Editing a nanobody against an ArsR family regulator

The target is an ArsR family transcriptional regulator from Actinomycetes, possibly a single domain of it: MTMNGRALVFHALSEPTRLALLEHLRSGEHRVRDLVDHMGLAQSTVSVHLACLRDAGLVTVRAEGRASWFSLRRPDRLDALLRSADDLVEEPA

The starting binder is a nanobody: QLQLVESGGGLVQAGGSMRLSCAASRNIFLYIIGWHRQAPGKQRELVAKIFIEFPYYADSVKGRFTISRDNTKNTVYLQMNSLKVEDTAVYYCAAARFGSPFDYWGQGTQVTVSS

The two are predicted to dock like this:
């Protein structure tokens, strides 16, 4: 991973809406329409966030007919990263 | 560690309303917070959950229950409207870190809906 790739990942993860999209994608791949329905946001807004996640390498897209299906690229690595971030912000017992 | 305390349960007539509260002992902004319920002799089931501002509801409660949070008070609420006898259960507040199962549980609060 280059310096620019690392920055893209942290930028993508800095937005709560994108974190919520990633959490929902843990259940499997979803079409943009499914994600729009879940988020209750405009489709253009969801699409911008998905593009950000894709550009950072956090999600992949698969075409099926006219539909685009998004899924987590490396769910185990994403989970480990976010758990480490949670550990950083948790107060000691 | 993280402690969750439910309140607001009790006895209510069918068709009535009740609000449950779940107070957390520390910041829960990045936790997934869920309400689960367990009726006598039945398995515990997820009723609703919220991550950040994005709720999910089980089909059995959609349109009747609303989950919400107040991050300034580290508290999550479950507003239950149009209650049915079938909603009678012990309601548990639970929390999960991202990517983890629900590992933090409250003691539960009884909700009884009488006909």
């Amino acid at each position: 991973m280059t310096m620019n790739g690392r920055a893209l990942v942290f930028h993508a993860l800095s937005e709560p809406t994108r974190l919520a999209l990633l959490e929902h994608l843990r259940s499997g791949e979803h079409r943009v329409r499914d994600l729009v329905d879940h988020m209750g946001l405009a489709q253009s807004t969801v699409s911008v966030h998905l593009a950000c996640l894709r550009d950072a390498g956090l999600v992949t897209v698969r075409a099926e007919g006219r539909a685009s299906w998004f899924s987590l690229r490396r769910p185990d690595r994403l989970d480990a990263l976010l758990r480490s971030a949670d550990d950083l912000v948790e107060e000691p017992a | 560690q993280l402690q969750l305390v439910e309140s607001g349960g009790g006895l209510v007539q069918a068709g009535g309303s009740m609000r449950l509260s779940c107070a957390a002992s520390r910041n829960i902004f990045l936790y997934i917070i869920g309400w689960h319920r367990q009726a006598p002799g039945k398995q515990r089931e997820l009723v609703a959950k919220i991550f950040i501002e994005f709720p999910y509801y089980a089909d059995s409660v959609k349109g009747r229950f609303t989950i919400s949070r107040d991050n300034t008070k580290n508290t999550v609420y479950l507003q239950m409207n149009s209650l049915k006898v079938e909603d009678t259960a012990v309601y548990y507040c639970a929390a999960a870190r991202f990517g983890s199962p629900f590992d933090y549980w409250g003691q539960g609060t009884q909700v009884t809906v009488s006909s």

Every structure and binding outcome here comes from a computer model, and none has been measured. Residues are numbered sequentially along each chain, not by an antibody scheme.

The site is mostly helical, mixing hydrophobic target residues such as L19, L22 and L82 with charged ones such as E23, R26 and D86. From the binder's CDR1 loop, Y31 hydrogen-bonds to target E90. In CDR2, K49 forms a salt bridge with target E23, while F51, I52 and F54 supply hydrophobic packing. In CDR3, R97 pairs with target D86 and D87, and F98 lies against two helices. Each mutant is made from, and compared with, the best design so far, called the reference.

What happens with Y31N/F51M/F54V/G99D, spread over all three binder loops?

Prediction: The mutant is less likely to bind, by the model. In the reference, Y31 bonds to target E90, the two phenylalanines cover target T17, L19, A20, E23 and M39, and G99 only grazes the surface. The mutant cannot be placed reliably. Losing three aromatic rings may be costly, but no single edit can be blamed.

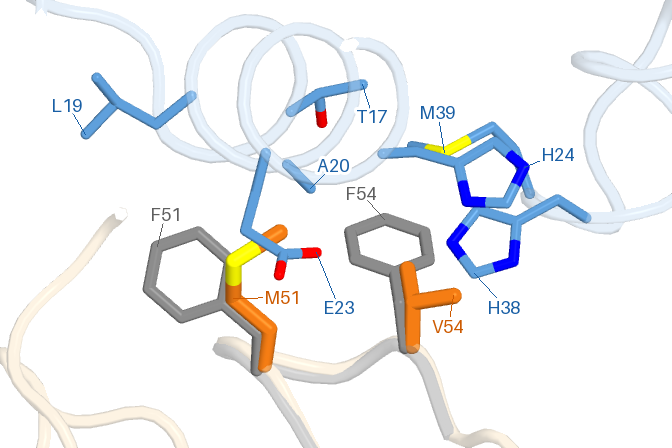
F51M and F54V, overlaid on the reference pose near target L19, A20, E23 and M39, with old side chains gray, new ones orange and target residues blue. Throughout, dashed lines are the polar contacts of just the one model drawn; the text counts only contacts that most of the models share.

How does F98L, in CDR3, fare?

Prediction: This edit is damaging. The phenylalanine rests against target L22, E23, R26 and L82, whereas the leucine version has no dependable modelled position. Being hydrophobic is apparently not enough at this position in this loop.

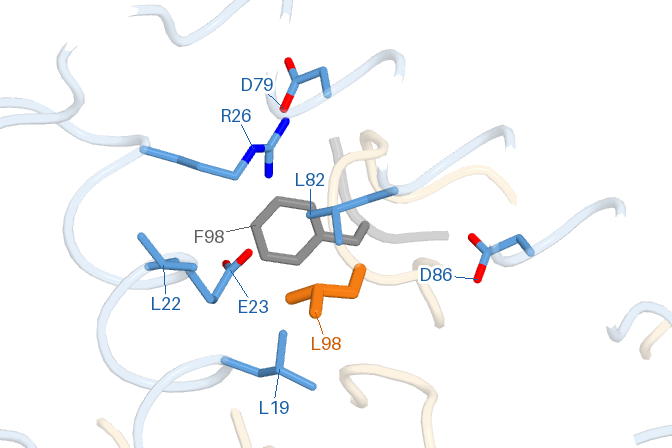
F98L beside target L22, E23, R26 and L82.

What about I32V, in CDR1?

Prediction: It is tolerated, with no clear change, and the reference stays. Both side chains touch target E23, so isoleucine's extra carbon seems dispensable.

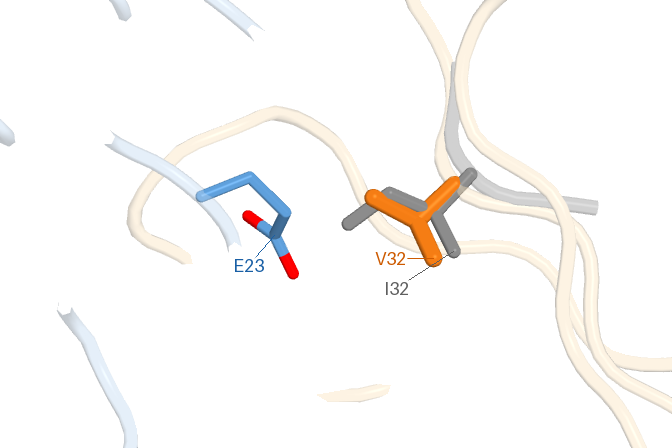
I32V beside target E23.

What follows from F29E/I32K/F54N/G99Q, across the three loops?

Prediction: Binding becomes less likely. Beforehand, I32 meets target E23 and F54 covers target T17, A20 and M39, while F29 and G99 make little or no contact. Afterwards the model finds no convincing arrangement. Polar replacements may spoil that packing, though the four effects cannot be separated.

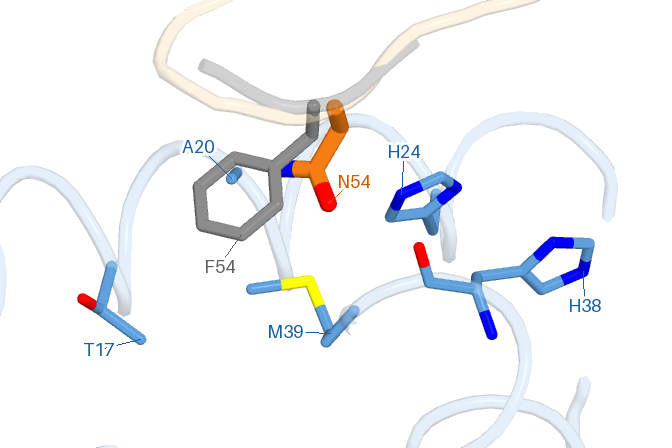
F54N near target T17, A20 and M39.

And R26E, in the binder's CDR1?

Prediction: The charge reversal is damaging. Binder R26 only brushes target E91, and the mutant's placement is uncertain, so contacts explain little. A glutamate may be repelled by the target's acidic tail.

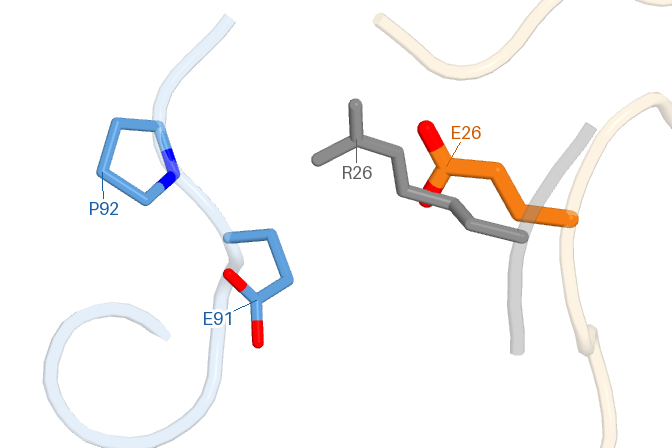
Binder R26E near target E91 and P92.

What does F98S do in CDR3?

Prediction: The model finds this mutant less likely to bind and cannot settle on a complex. A small, polar serine presumably cannot replace the ring's packing against target L22, E23, R26 and L82.

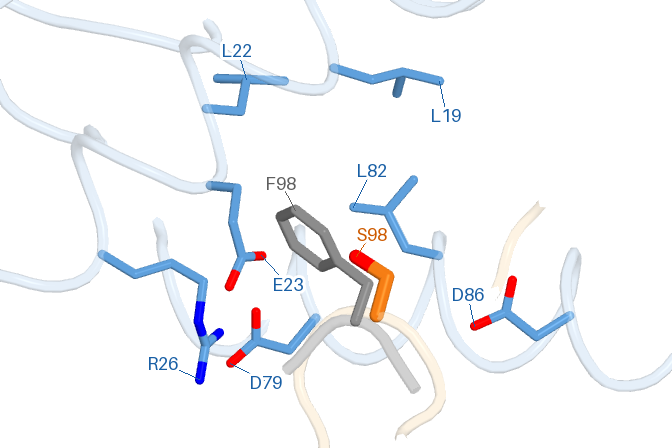
F98S beside target L22, E23, R26 and L82.

What happens with I32V/Y56N/A96R/G99F, again across all three loops?

Prediction: The combination is advantageous and becomes the reference. Where A96 had no lasting contact, R96 forms a salt bridge with target E23 and lies against target R26, despite their like charges. F99 reaches target R26, L72, P75 and D79, where glycine offered almost nothing. V32 still meets target E23, and N56 newly grazes target H24 and H38.

Nearby, binder R97 gains a salt bridge to target E90 and loses a hydrogen bond to the backbone of target R83, while the backbone of binder F98 bonds to target R26. The CDR3 edits add the most visible contacts, but the gain belongs to the set.

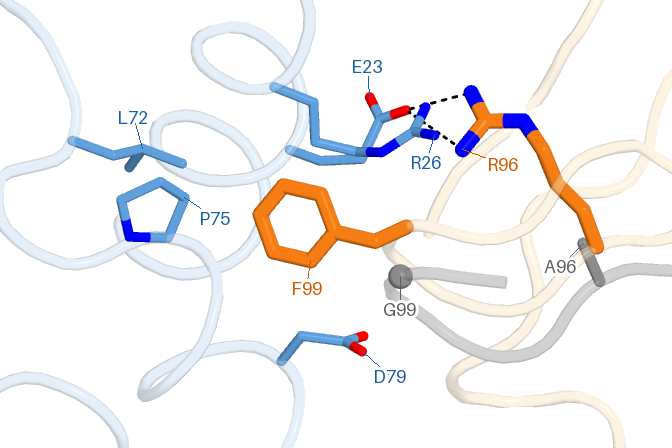
G99F and A96R among target E23, R26, L72, P75 and D79.

What if R96A restores the CDR3 alanine, leaving the other three edits in place?

Prediction: The reversal is damaging. It removes the side chain that pairs with target E23 and leans on target R26, and no trustworthy pose remains. Because it is changed alone, the arginine can now be said to contribute, and it stays.

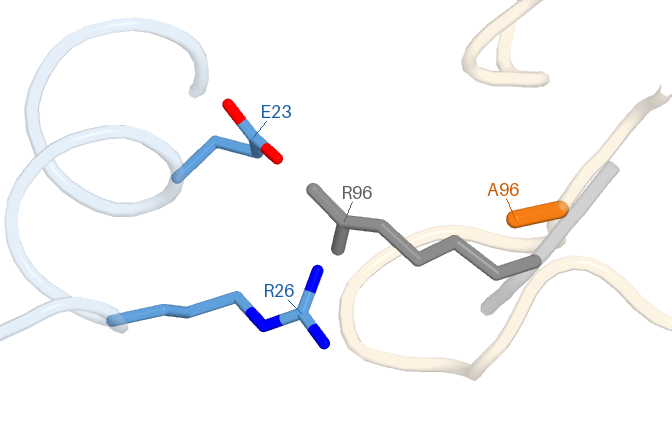
R96A beside target E23 and R26.

How does L30N, in CDR1, fare?

Prediction: Binding is about as likely as before, so the reference is unchanged. Leucine packs against target D86, whereas asparagine only skims target D86 and V89. Elsewhere, binder N56 gains a hydrogen bond to target H24, and binder R97 is no longer close to the like-charged target R83, which may compensate.

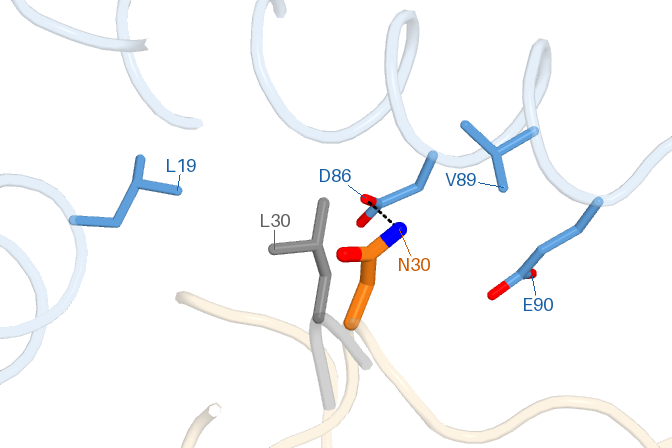
L30N near target D86, V89 and E90.

What about F29S, one position earlier?

Prediction: This mutant is more likely to bind, by the model, and takes over as the reference. Neither side chain holds a contact with the target, so direct contacts do not explain the gain. Binder L30 now also packs against target V89, perhaps because the loop sits differently.

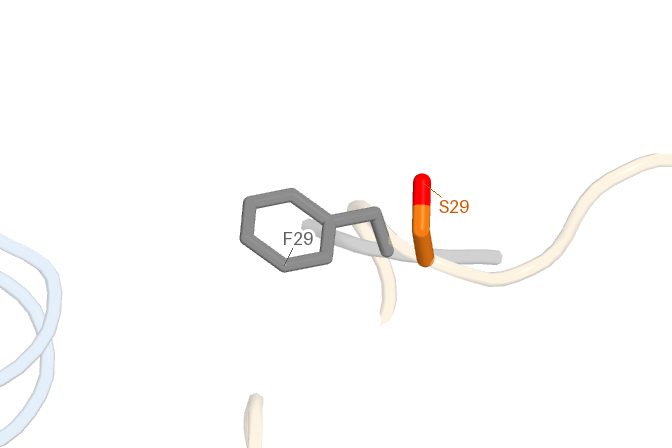
F29S, with no target residue close enough to draw.

What does F51Y do in CDR2?

Prediction: The edit is tolerated but brings no clear gain, and F51 stays. Either ring covers target L19, A20 and E23, suggesting that the hydroxyl has room but adds little.

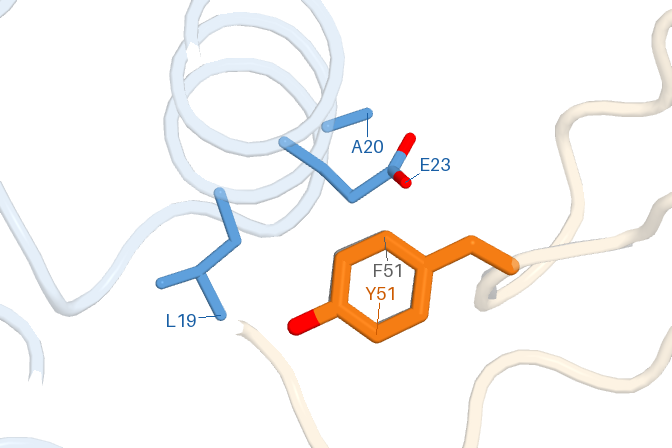
F51Y beside target L19, A20 and E23.

And L30D, in CDR1?

Prediction: It is severely damaging. Leucine lies against target D86 and V89, and with aspartate the model cannot dock the binder with confidence. Since similarly sized asparagine is tolerated in the previous reference, the likely trouble is a negative charge near target D86 and E90.

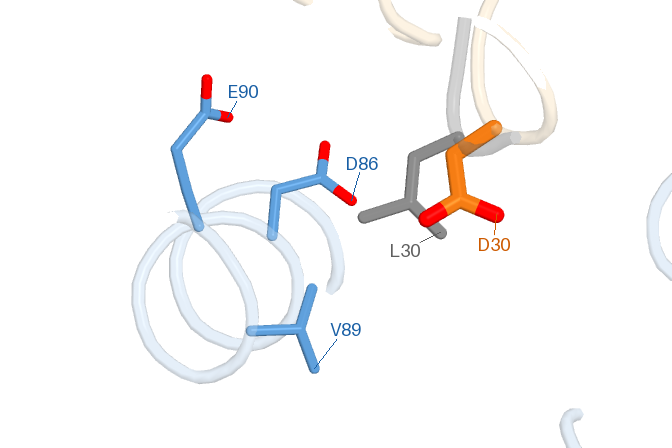
L30D near target D86, V89 and E90.

What follows from S100R, in CDR3?

Prediction: The mutant is less likely to bind. Its backbone keeps a hydrogen bond to target R26, but serine's bond to target R83 gives way to two positive charges close together. The lost bond and the repulsion probably both count.

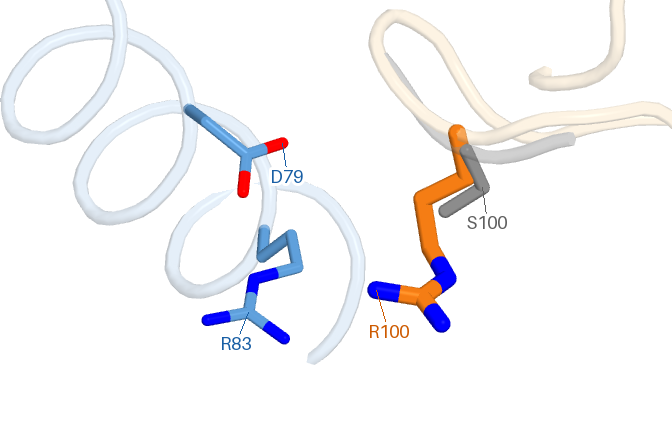
S100R near target D79 and R83.

What does R96A do now that the reference carries F29S?

Prediction: Binding is far less likely, by the model. Alanine keeps neither the salt bridge to target E23 nor the packing against target R26. The effect spreads: binder L30 lets go of target D86 and V89, and binder I52 of target L19. New contacts, from binder N56 to target H38 and from binder R97 and F98 to target D86, do not make up for this. R96 may help position the whole interface.

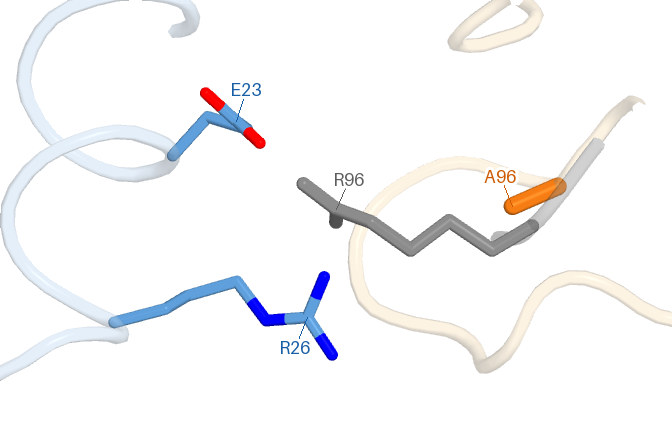
R96A with target E23 and R26.

How does F98I, in CDR3, fare?

Prediction: The edit is strongly advantageous and is carried into the reference. Isoleucine keeps contact with target E23 and L82, giving up target L22 and the backbone hydrogen bond to target R26. Meanwhile, binder F99 gains target L22 and L82, so a smaller neighbour may let that ring settle in. The damaging leucine and serine edits were made beside G99, with no ring to take over. We therefore cannot tell how much depends on isoleucine's shape and how much on its surroundings.

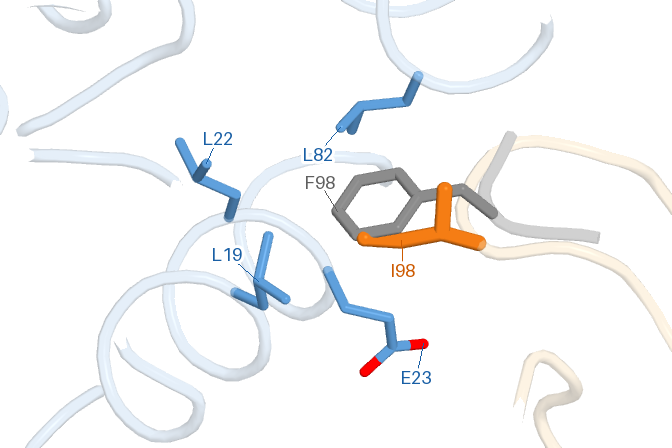
F98I among target L19, L22, E23 and L82.

What about F51D, in CDR2?

Prediction: This mutant is much less likely to bind, and its pose is unresolved. The edit removes the ring covering target L19, A20 and E23 and would put a negative charge near that glutamate. Given that tyrosine is tolerated, the position seems to favor a broad, uncharged side chain.

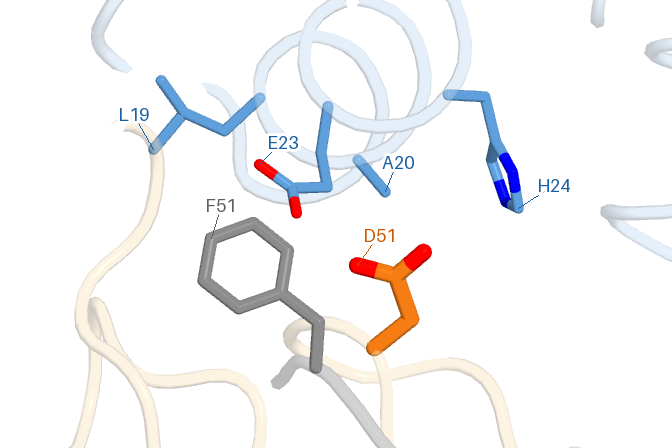
F51D near target L19, A20, E23 and H24.

What does I52L do in the same loop?

Prediction: It is tolerated, with no clear change, and the reference keeps I52. Both isomers rest on target P16 and L19, which seem to accept either branching pattern. A new salt bridge from binder R26 to target E90 brings no evident benefit.

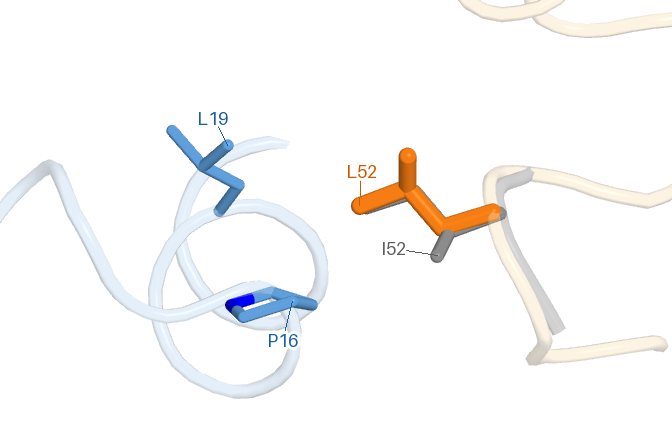
I52L beside target P16 and L19.

The best design overall carries F29S/I32V/Y56N/A96R/F98I/G99F and is, by the model, far more likely to bind than the starting nanobody: QLQLVESGGGLVQAGGSMRLSCAASRNISLYVIGWHRQAPGKQRELVAKIFIEFPNYADSVKGRFTISRDNTKNTVYLQMNSLKVEDTAVYYCAARRIFSPFDYWGQGTQVTVSS

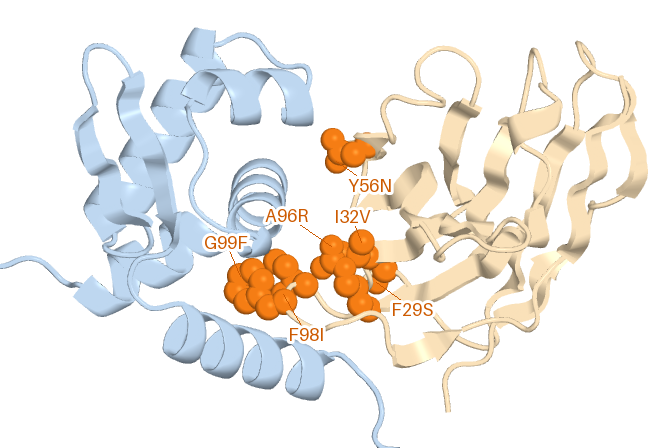
The whole final complex, with the target pale blue, the binder pale orange and side chains that differ from the start as orange spheres.

So what does this target want from a binder? The predictions favor positive side chains facing its acidic residues: binder K49 and R96 at target E23, and binder R97 at target D86, D87 and E90. Of these, only R96 is tested directly. They also favor binder I98 beside F99, whose ring spreads over target L22, L72, L78 and L82. Shrinking position 98 is favored only in a design that has this ring, and only isoleucine is tried there.

In CDR2, the model favors an aromatic residue at 51 and accepts isoleucine or leucine at 52, together covering target P16, L19 and A20. Binder F54 extends that packing, and binder Y31 and N56 add hydrogen bonds, though none of these three is edited alone. Serine is preferred to phenylalanine at binder 29, and to arginine at binder 100, where it bonds to target R83. The predictions argue against removing binder R96, against acidic side chains at binder 26, 30 and 51, and against adding a positive charge beside target R83.